Changing a nanobody to fit ArsD, one design at a time

A phenylalanine on a helix is the most distinctive residue of the patch considered here. A large aromatic ring within reach of a partner gives a binder something greasy to press against. Around it lie other nonpolar side chains and several positively charged ones, so the patch is both oily and charged. It belongs to ArsD, the arsenical resistance operon trans-acting repressor, from Desulfocurvibacter africanus. The binder is a nanobody, a single antibody domain that usually meets its target through three loops, CDR1, CDR2 and CDR3.

Target sequence: MPNVIIDLYIPHASCPCSPARNDPKADRFNTLLLDLKEQRPGLAYRVFALNTHFAMFKTNLQVAAVLRDEGHDALPLIFVEGELRFKGSYPVREELEAVLNERENTGRLGA
Starting nanobody: QVQLQESGGGLVQPGGSLRLSCAASGTISNSIFMGWYRQAPGKERELVASILYGRVTFYAESVEGRFTISRDNVKNTLYLQMNSLKPEDTAMYYCRDFDTDSWGQGTQVTVSS

Modelled complex:
């Protein structure tokens, strides 16, 4: 069972049929997630795109509230274990790893 | 159920502008995610722009910077402002309500000299 789940909310899923319309920042971040998953046993991630997973954008009340208040500029939304940690841009590897390492330390120190 | 009626299409010269409207009838609170699609002859229908909560927008790369989607919650109307029109924008344009999976009948946009 995964120990850490990352949930990523984005406006549009990549489509192999139209690669020129794909978001290269999202693609680079997906590559980072794949690499981190290989290095960290128990890391999992889920991707929710508005055009294919609309229901998730309605039923996650935190996502709905942020998007109503901040609009498009709030995307992407990146949750780590249900807590919103990044919004508005994709973190670089070091930023994401810091959050993942904080998660491990919180488990040891009792948060 | 939501009923959708598009208008504002027509014939325009390259470089021109059009504003499409989509009047939605029914409960406005149920139409939180809406968009515009287009279909040129012999091609598949493609998403042009969408808007969630009147705030979160998406644009196809081919129209970004030229088209603007917006919604007027008071009039329950979705808009697509189309500037700098090109012949490749020629298509039937359809309004969609993603929440109810409802479609309008379409409005024709033709860009030619």
């Amino acid at each position: 069972m995964p120990n850490v789940i990352i949930d990523l909310y984005i406006p549009h899923a990549s489509c192999p049929c139209s690669p020129a319309r794909n978001d290269p920042k999202a693609d680079r971040f997906n590559t980072l997630l794949l690499d981190l998953k290989e290095q960290r046993p128990g890391l999992a991630y889920r991707v929710f795109a508005l055009n294919t997973h609309f229901a998730m954008f309605k039923t996650n009340l935190q996502v709905a509230a942020v998007l109503r208040d901040e609009g498009h500029d709030a995307l992407p939304l990146i949750f780590v274990e249900g807590e919103l940690r990044f919004k508005g841009s994709y973190p670089v590897r070091e930023e994401l790893e810091a959050v993942l390492n904080e998660r491990e330390n919180t488990g040891r120190l009792g948060a | 159920q939501v009923q959708l009626q598009e208008s504002g299409g027509g014939l325009v010269q390259p470089g021109g502008s059009l504003r499409l409207s989509c009047a939605a009838s029914g409960t406005i609170s149920n139409s939180i995610f809406m968009g515009w699609y287009r279909q040129a002859p012999g091609k598949e229908r493609e998403l042009v722009a969408s808007i969630l909560y009147g705030r979160v927008t998406f644009y196809a790369e081919s129209v970004e910077g030229r088209f603007t989607i917006s919604r007027d919650n008071v009039k329950n109307t979705l808009y697509l402002q189309m500037n700098s029109l090109k012949p490749e924008d020629t298509a039937m344009y359809y309004c969609r309500d993603f929440d109810t999976d409802s479609w309008g009948q379409g409005t024709q946009v033709t860009v030619s000299s």

The phenylalanine is target Phe54. Near it are target Leu50, Phe57 and Leu67, all nonpolar, and target Lys58 and Arg68, both positive. Residues are counted straight along each chain, so the nanobody's numbers need not match standard antibody schemes. Every complex described here was built by a computer model, and every verdict on binding comes from scoring those models, not from an experiment. For the starting nanobody, the model finds no placement on ArsD that can be trusted. Each design below is compared with the baseline, meaning the best design so far.

1. The first design makes one change in CDR2, Ser50Gln. Serine is small and polar; glutamine is also polar and uncharged, but longer. Because the baseline has no reliable placement, no contact can be assigned to Ser50. The design is inferior by the score, and the baseline stays. Gln50 has no dependable position either, so the contacts do not explain the result.

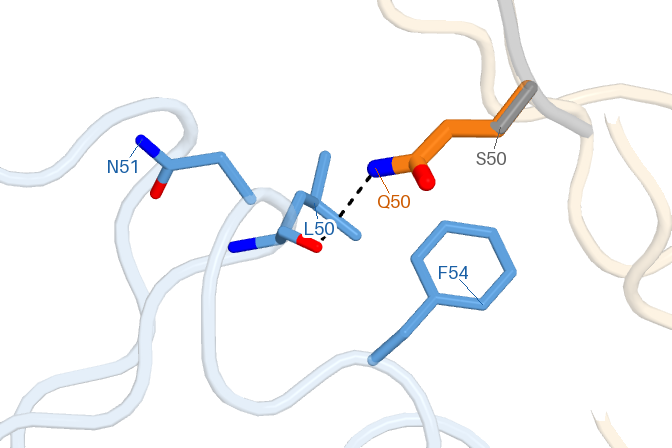
Ser50Gln, with the old side chain in gray, the new one in orange and target residues Leu50, Asn51 and Phe54 in blue; the old binder is laid onto the new pose. Throughout, dashed lines are the polar contacts of just the one model drawn; the text follows the consensus of the predictions, so the two can differ.

2. Asp99Gly is a single change in CDR3. It swaps a negatively charged side chain for a lone hydrogen, and what Asp99 touches in the baseline is not known. This design is predicted to bind more weakly, so the baseline is kept. The new model is no more settled than the old one. Loss of the negative charge may matter on a patch that holds positive residues, but no modelled contact confirms this.

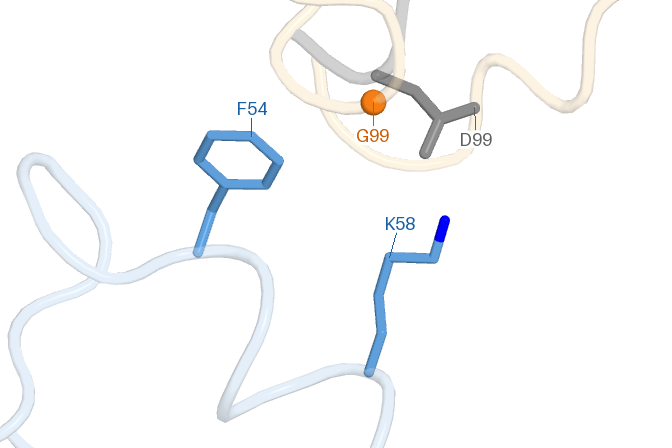
Asp99Gly, shown with target residues Phe54 and Lys58.

3. Three changes come together: Phe33Ile in CDR1, Arg55Pro in CDR2 and Asp99Glu in CDR3. They replace an aromatic ring with a branched aliphatic chain, a positive side chain with a rigid uncharged one, and an acid with a slightly longer acid. None of the old residues has a contact that can be relied on. By the score the design is inferior, and the baseline does not move. The new side chains cannot be placed with confidence, and nothing here shows which change does the harm.

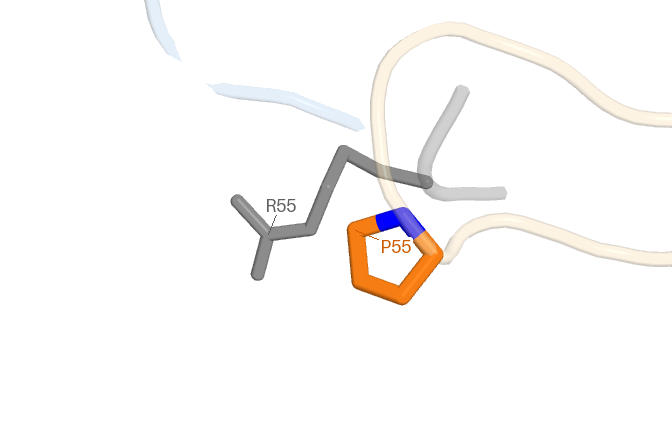
Arg55Pro, with the old binder laid onto the new pose; no target residue is close enough to be drawn.

4. The next design carries Ile32Val in CDR1, Val56Ile in CDR2 and Phe98Tyr in CDR3. All three are modest: one carbon fewer, one carbon more, and a hydroxyl added to a ring. The baseline still offers no trustworthy contacts for these positions. The combination is predicted to bind more weakly than the baseline, which remains in place. The model gives no clear placement afterwards, so the cause stays open.

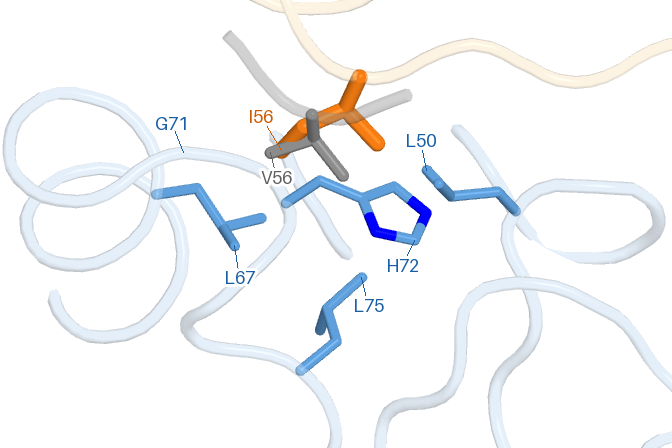
Val56Ile, shown with target residues Leu50, Leu67, Gly71, His72 and Leu75.

5. Phe98Gly, in CDR3, removes a whole aromatic side chain. Whether Phe98 meets the target or supports its own loop cannot be read from the baseline. The design is inferior by the score and is not carried forward. Gly98 has no reliable contact. Losing a large nonpolar ring is a plausible cost, though the model does not show where that ring was doing its work.

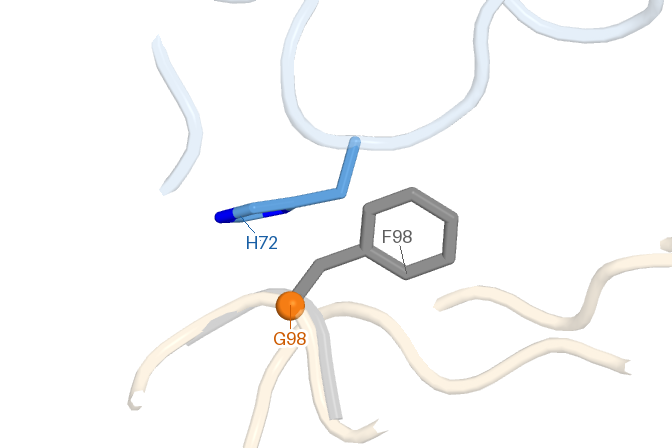
Phe98Gly, shown with target residue His72; the old binder is laid onto the new pose.

6. Phe33Tyr in CDR1 keeps the aromatic ring and adds a hydroxyl. As before, the contacts of the old Phe33 are unknown. This design is superior by the score and becomes the new baseline. The model now settles on a placement in which Tyr33 rests against target Leu50 and Phe54. An aromatic ring suits those nonpolar neighbors, but Phe33 had a ring too, so the contacts do not say why the hydroxyl helps.

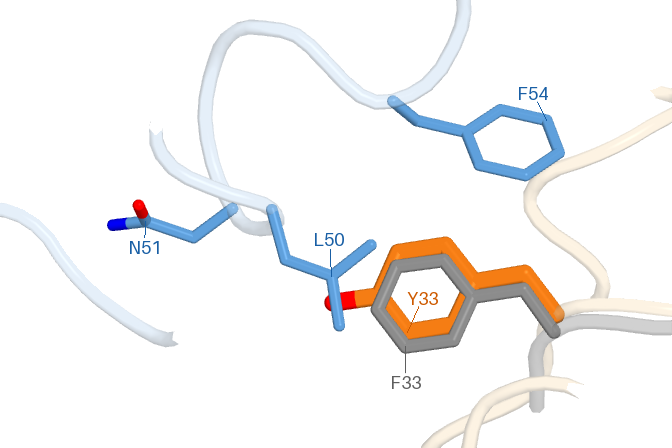
Phe33Tyr, shown with target residues Leu50, Asn51 and Phe54.

7. Ser50Gln returns, now beside Tyr33. In the new baseline Ser50 has no lasting contact with the target. The design is predicted to bind more weakly, and the baseline holds. The placement becomes unreliable again, so no contact for Gln50 can be trusted. One possibility is that the longer side chain does not fit easily among its present neighbors.

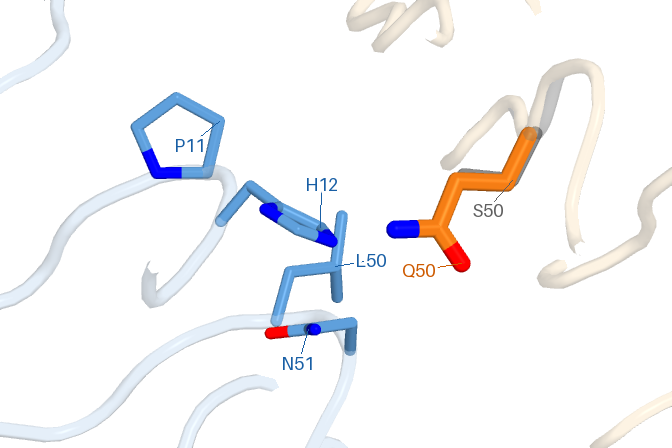
Ser50Gln, shown with target residues Pro11, His12, Leu50 and Asn51; the variant is laid onto the earlier design's pose.

8. Tyr53Arg and Phe58Tyr in CDR2 join Asp99Thr in CDR3. In the baseline, Tyr53 lies against target Ala64, Leu67 and Arg68, and Phe58 against target His12. Asp99 touches target Phe54 and forms a salt bridge, an attraction between opposite charges, with target Lys58. The design is far inferior by the score, and the baseline stays. No dependable contacts remain. Charge is a likely part of the problem, since Arg53 brings a positive group toward target Arg68 and Thr99 cannot pair with Lys58, but the three changes are not separated.

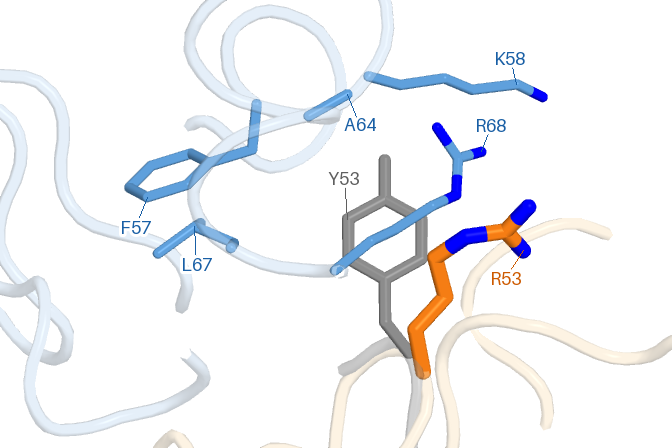
Tyr53Arg, shown with target residues Phe57, Lys58, Ala64, Leu67 and Arg68; the variant is laid onto the earlier design's pose.

9. This design combines Ile32Asp and Tyr33Phe in CDR1 with Tyr53Phe in CDR2. Ile32 touches target Phe54 and Lys58, Tyr33 meets Leu50 and Phe54, and Tyr53 covers Ala64, Leu67 and Arg68. By the score the result is level with the baseline, which is retained. Asp32 now forms salt bridges with target Lys58 and Arg68, Phe33 keeps the contacts of Tyr33, and Phe53 adds Lys58 to those of Tyr53. Elsewhere, binder Val56 gains target Leu50, Phe58 gains Asn51, and the backbone of Tyr59 hydrogen-bonds to Arg21, while Leu52 and Asp99 both lose Phe54. Gains and losses may cancel, but the model cannot assign them to single changes.

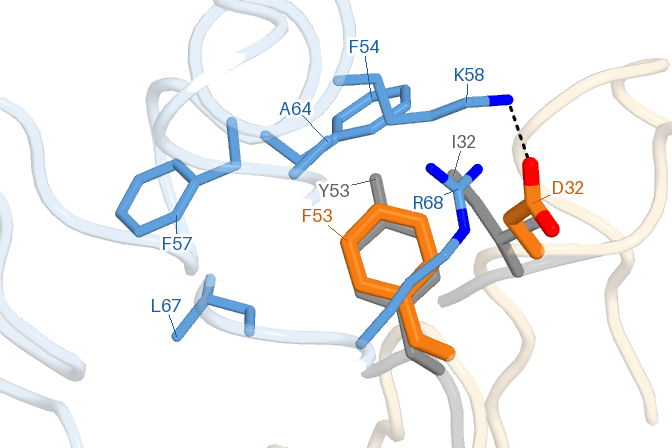
Tyr53Phe and Ile32Asp, shown with target residues Phe54, Phe57, Lys58, Ala64, Leu67 and Arg68.

10. Here Tyr53His and Thr57Val in CDR2 come with Asp99Glu in CDR3. Tyr53 rests on target Ala64, Leu67 and Arg68, the backbone of Thr57 hydrogen-bonds to His72, and Asp99 touches Phe54 and pairs with Lys58. The design is predicted to bind far more weakly, so the baseline is unchanged. The model no longer finds a reliable placement. Glu99 is still negative, so a lost charge cannot be the explanation at that position; the smaller, more polar ring of His53 may suit its nonpolar neighbors less well, though no single change is isolated.

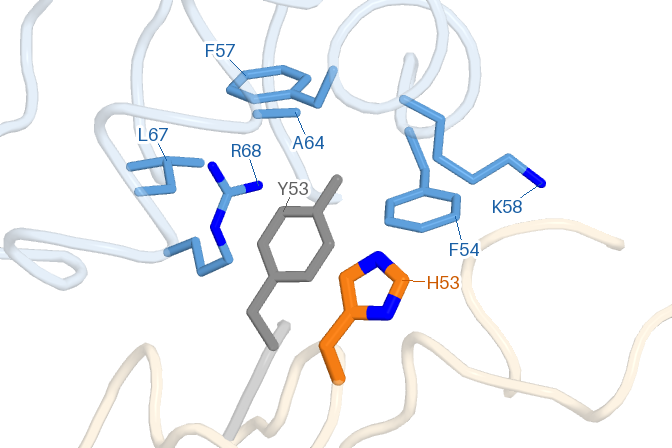
Tyr53His, shown with target residues Phe54, Phe57, Lys58, Ala64, Leu67 and Arg68.

11. Ile32Asp is now tried alone, with Tyr33 and Tyr53 left in place. The old Ile32 lies against target Phe54 and Lys58. This design is superior by the score and becomes the baseline. Asp32 gives up Phe54 but forms salt bridges with target Lys58 and Arg68. Binder Val56 also gains Leu50, Phe58 gains Asn51, and the backbone of Tyr59 gains a hydrogen bond to Arg21, while Leu52 and Asp99 lose Phe54. A negative side chain near two positive ones is the likely reason for the gain.

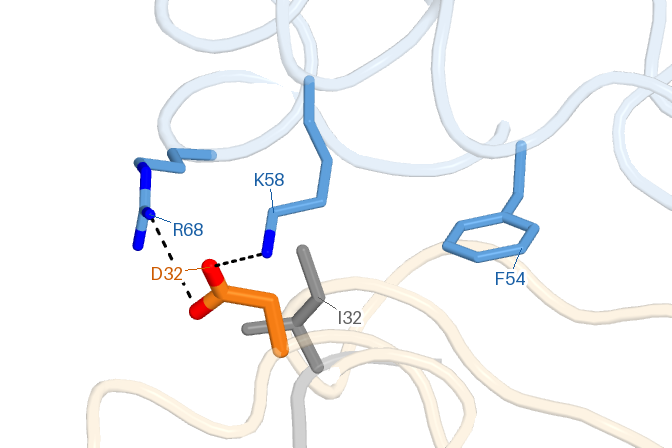
Ile32Asp, shown with target residues Phe54, Lys58 and Arg68.

12. Ser50Gln is made once more, this time beside Asp32. Ser50 still has no steady contact of its own. The design is far inferior by the score, and the baseline stays. Yet Gln50 now reaches target Phe54, as does Leu52, and Tyr33 touches Ala55 and Lys58. In exchange, Tyr33 and Leu52 both leave Leu50, and Asp32 no longer lies against Lys58. The rearrangement may cost more than the new contact returns, though the contacts alone do not account for so large a drop.

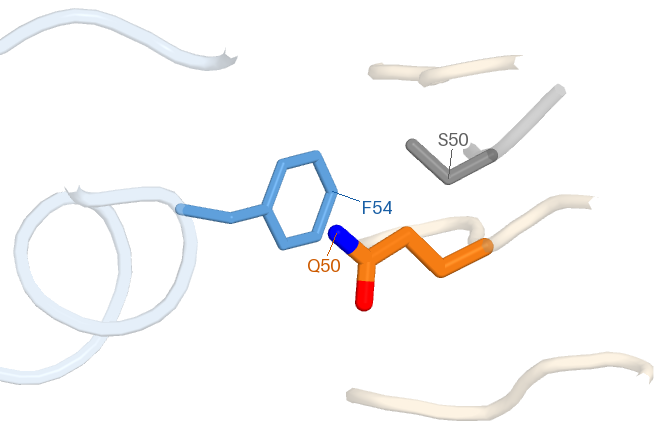
Ser50Gln, shown with target residue Phe54.

13. Arg55Glu reverses a charge in CDR2. The side chain of Arg55 hydrogen-bonds to the backbone of target Arg68, Asp69 and Glu70, and also rests against Gly71. The design is predicted to bind far more weakly and is not carried forward. Glu55 merely grazes target Leu67, Gly71 and His72, and the hydrogen bonds are gone. A negative side chain is probably unwelcome close to target Asp69 and Glu70.

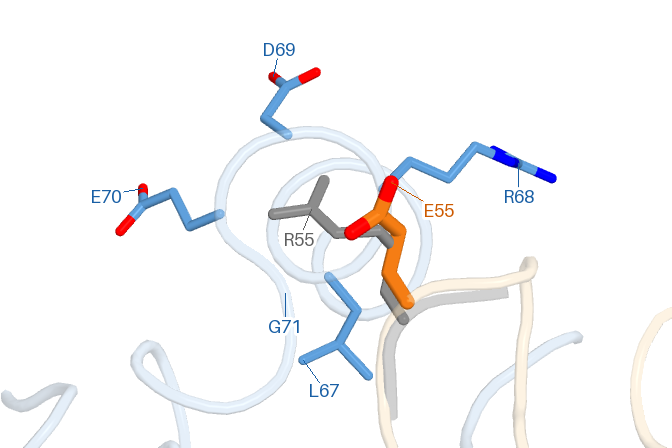
Arg55Glu, shown with target residues Leu67, Arg68, Asp69, Glu70 and Gly71.

14. Leu52Val shortens a nonpolar side chain in CDR2. Leu52 lies against target Leu50 and Phe57. By the score this design is far inferior, so the baseline remains. The model loses its reliable placement, and no contact can be credited to Val52. Valine is still nonpolar, so its smaller size is the likelier fault.

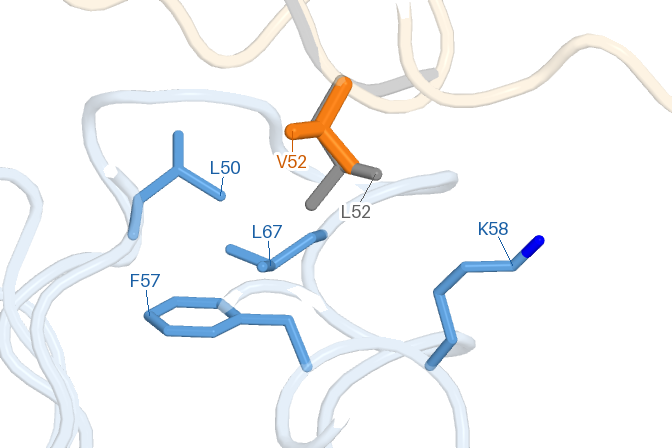
Leu52Val, shown with target residues Leu50, Phe57, Lys58 and Leu67; the variant is laid onto the earlier design's pose.

15. Three CDR2 changes are combined: Ser50Gln, Tyr53Phe and Phe58Asn. Ser50 has no steady contact, Tyr53 covers target Ala64, Leu67 and Arg68, and Phe58 touches His12 and Asn51. The design is superior by the score and becomes the new baseline. Gln50 and Asn58 both reach target Phe54, and Phe53 keeps the contacts of Tyr53 while adding Lys58. Tyr33 and Leu52 trade Leu50 for Ala55 and Phe54 respectively, Arg55 gains Glu70, and the hydrogen bond from the backbone of Tyr59 to Arg21 is lost. Gln50 alone scored far worse in this same setting, so its partners, one or both, seem to make the difference.

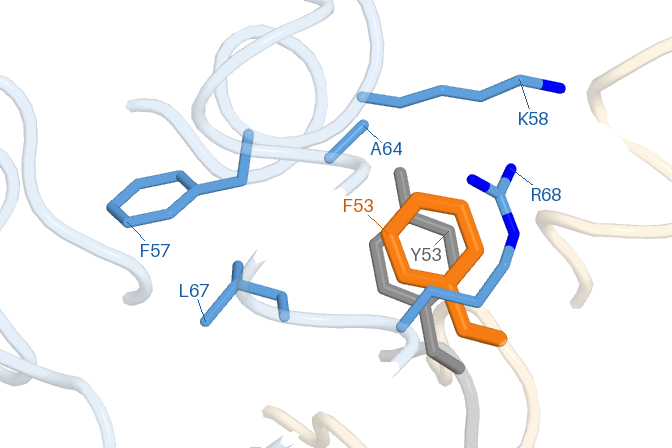
Tyr53Phe, shown with target residues Phe57, Lys58, Ala64, Leu67 and Arg68.

16. Leu52Glu puts a negative charge where a nonpolar side chain sits. In the current baseline, Leu52 rests against target Phe54, Phe57 and Lys58. The design is predicted to bind far more weakly, and the baseline is kept. Glu52 has no placement that can be trusted. Lys58 might have attracted the new charge, but losing a greasy side chain beside two phenylalanines probably costs more.

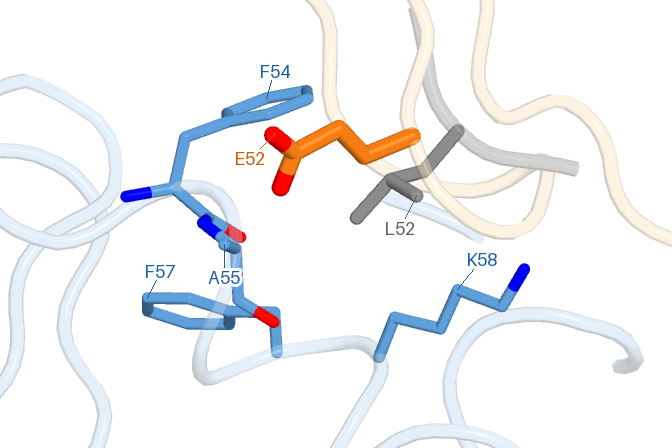
Leu52Glu, shown with target residues Phe54, Ala55, Phe57 and Lys58; the variant is laid onto the earlier design's pose.

17. Phe53Ala trims a CDR2 ring down to a methyl group. Phe53 lies across target Lys58, Ala64, Leu67 and Arg68. This design is far inferior by the score, and the baseline does not change. No reliable contact is left at position 53. Alanine is nonpolar but small, so the loss of aromatic bulk is the likely cause.

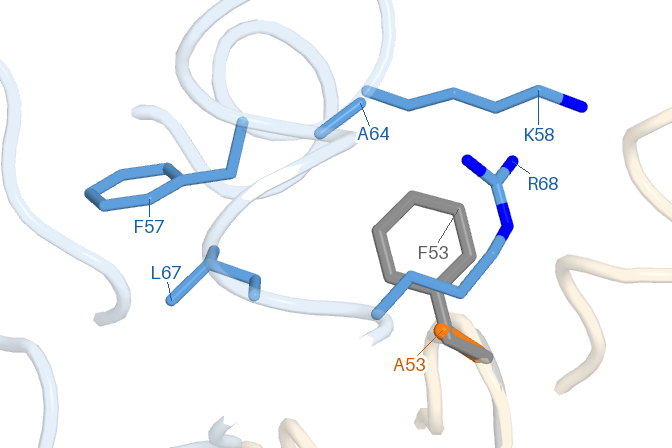
Phe53Ala, shown with target residues Phe57, Lys58, Ala64, Leu67 and Arg68; the variant is laid onto the earlier design's pose.

18. Ser29Ala in CDR1 is joined by Ile51Asp and Thr57Ala in CDR2. Ser29 has no steady contact, Ile51 only skims target Phe54, and the backbone of Thr57 hydrogen-bonds to His72. The design is superior by the score and replaces the baseline. Ala29 still has no steady contact, Asp51 skims Phe54 as Ile51 did, and Ala57 loses the hydrogen bond, making only slight contact with Leu50 and Phe54. Nearby, Val56 trades Gly71 for Phe54, Arg55 loses Glu70, and framework residue Glu64 now touches Arg21. The altered residues gain little themselves, so the contacts do not explain the improvement or show which change brings it.

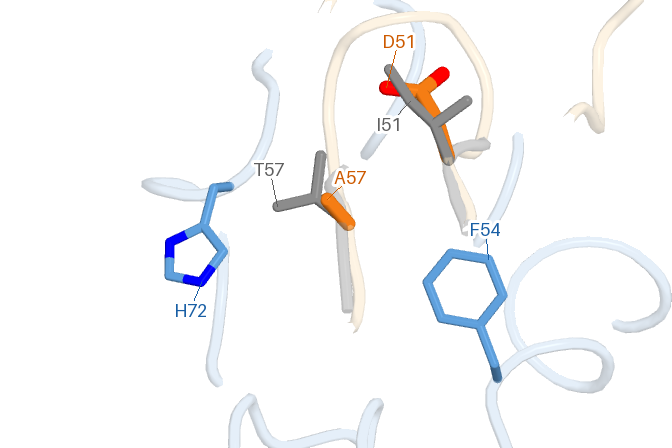
Thr57Ala and Ile51Asp, shown with target residues Phe54 and His72.

This last design is the best overall, and by the score it is far superior to the starting nanobody. Its modelled placement is also one the model supports with confidence.

Final nanobody: QVQLQESGGGLVQPGGSLRLSCAASGTIANSDYMGWYRQAPGKERELVAQDLFGRVANYAESVEGRFTISRDNVKNTLYLQMNSLKPEDTAMYYCRDFDTDSWGQGTQVTVSS

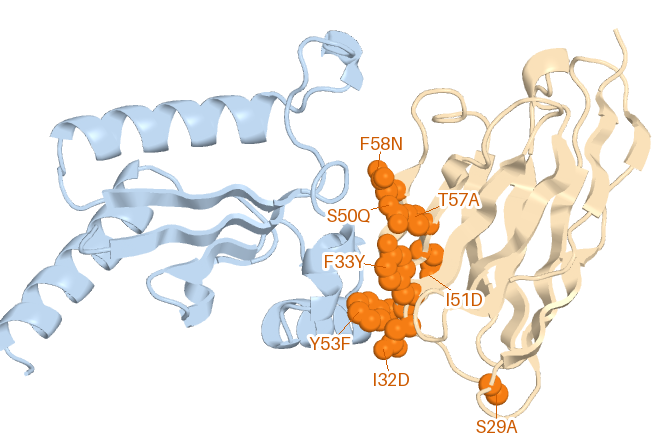
The whole final complex, with the target in pale blue, the binder in pale orange and the side chains that differ from the start as orange spheres.

What this target wants from a binder, as far as the predictions go, is a greasy center with well-placed charges around it. In CDR2, position 52 favors leucine: shortening it to valine or charging it as glutamate each brings a large predicted loss. Position 53 favors a broad aromatic side chain over target Lys58, Ala64, Leu67 and Arg68. Alanine alone fails badly there, and arginine and histidine appear only in combinations that fail. Tyrosine and phenylalanine both serve, and their difference was never isolated.

Charge matters most clearly at positions 32 and 55. Asp32 suits the positive pair Lys58 and Arg68, and it helps as a single change. Arg55 holds the backbone of target Arg68, Asp69 and Glu70; glutamate there is strongly disfavored, and proline appears only in a losing combination. In CDR3, Asp99 pairs with Lys58. Glycine is worse there, while threonine and glutamate were tried only alongside other changes, so keeping aspartate is the cautious choice.

Tyr33 improves on phenylalanine in the one direct comparison, for reasons the contacts leave open. Phe98 is best kept, since glycine is worse, though its role is unclear. Gln50 illustrates dependence on context: alone it loses every time, yet it belongs to a winning combination with Phe53 and Asn58. The changes at positions 29, 51 and 57 also succeed only as a group, so none should be treated as a rule. Framework residues Glu61, which hydrogen-bonds to target Ser18, and Glu64, which pairs with target Arg21, were never varied, but both are worth preserving.

The predictions therefore favor keeping Leu52, an aromatic residue at 53, Arg55, Asp32 and Asp99 as the core. They advise against shrinking or charging the greasy contacts, and against reversing the charge at position 55.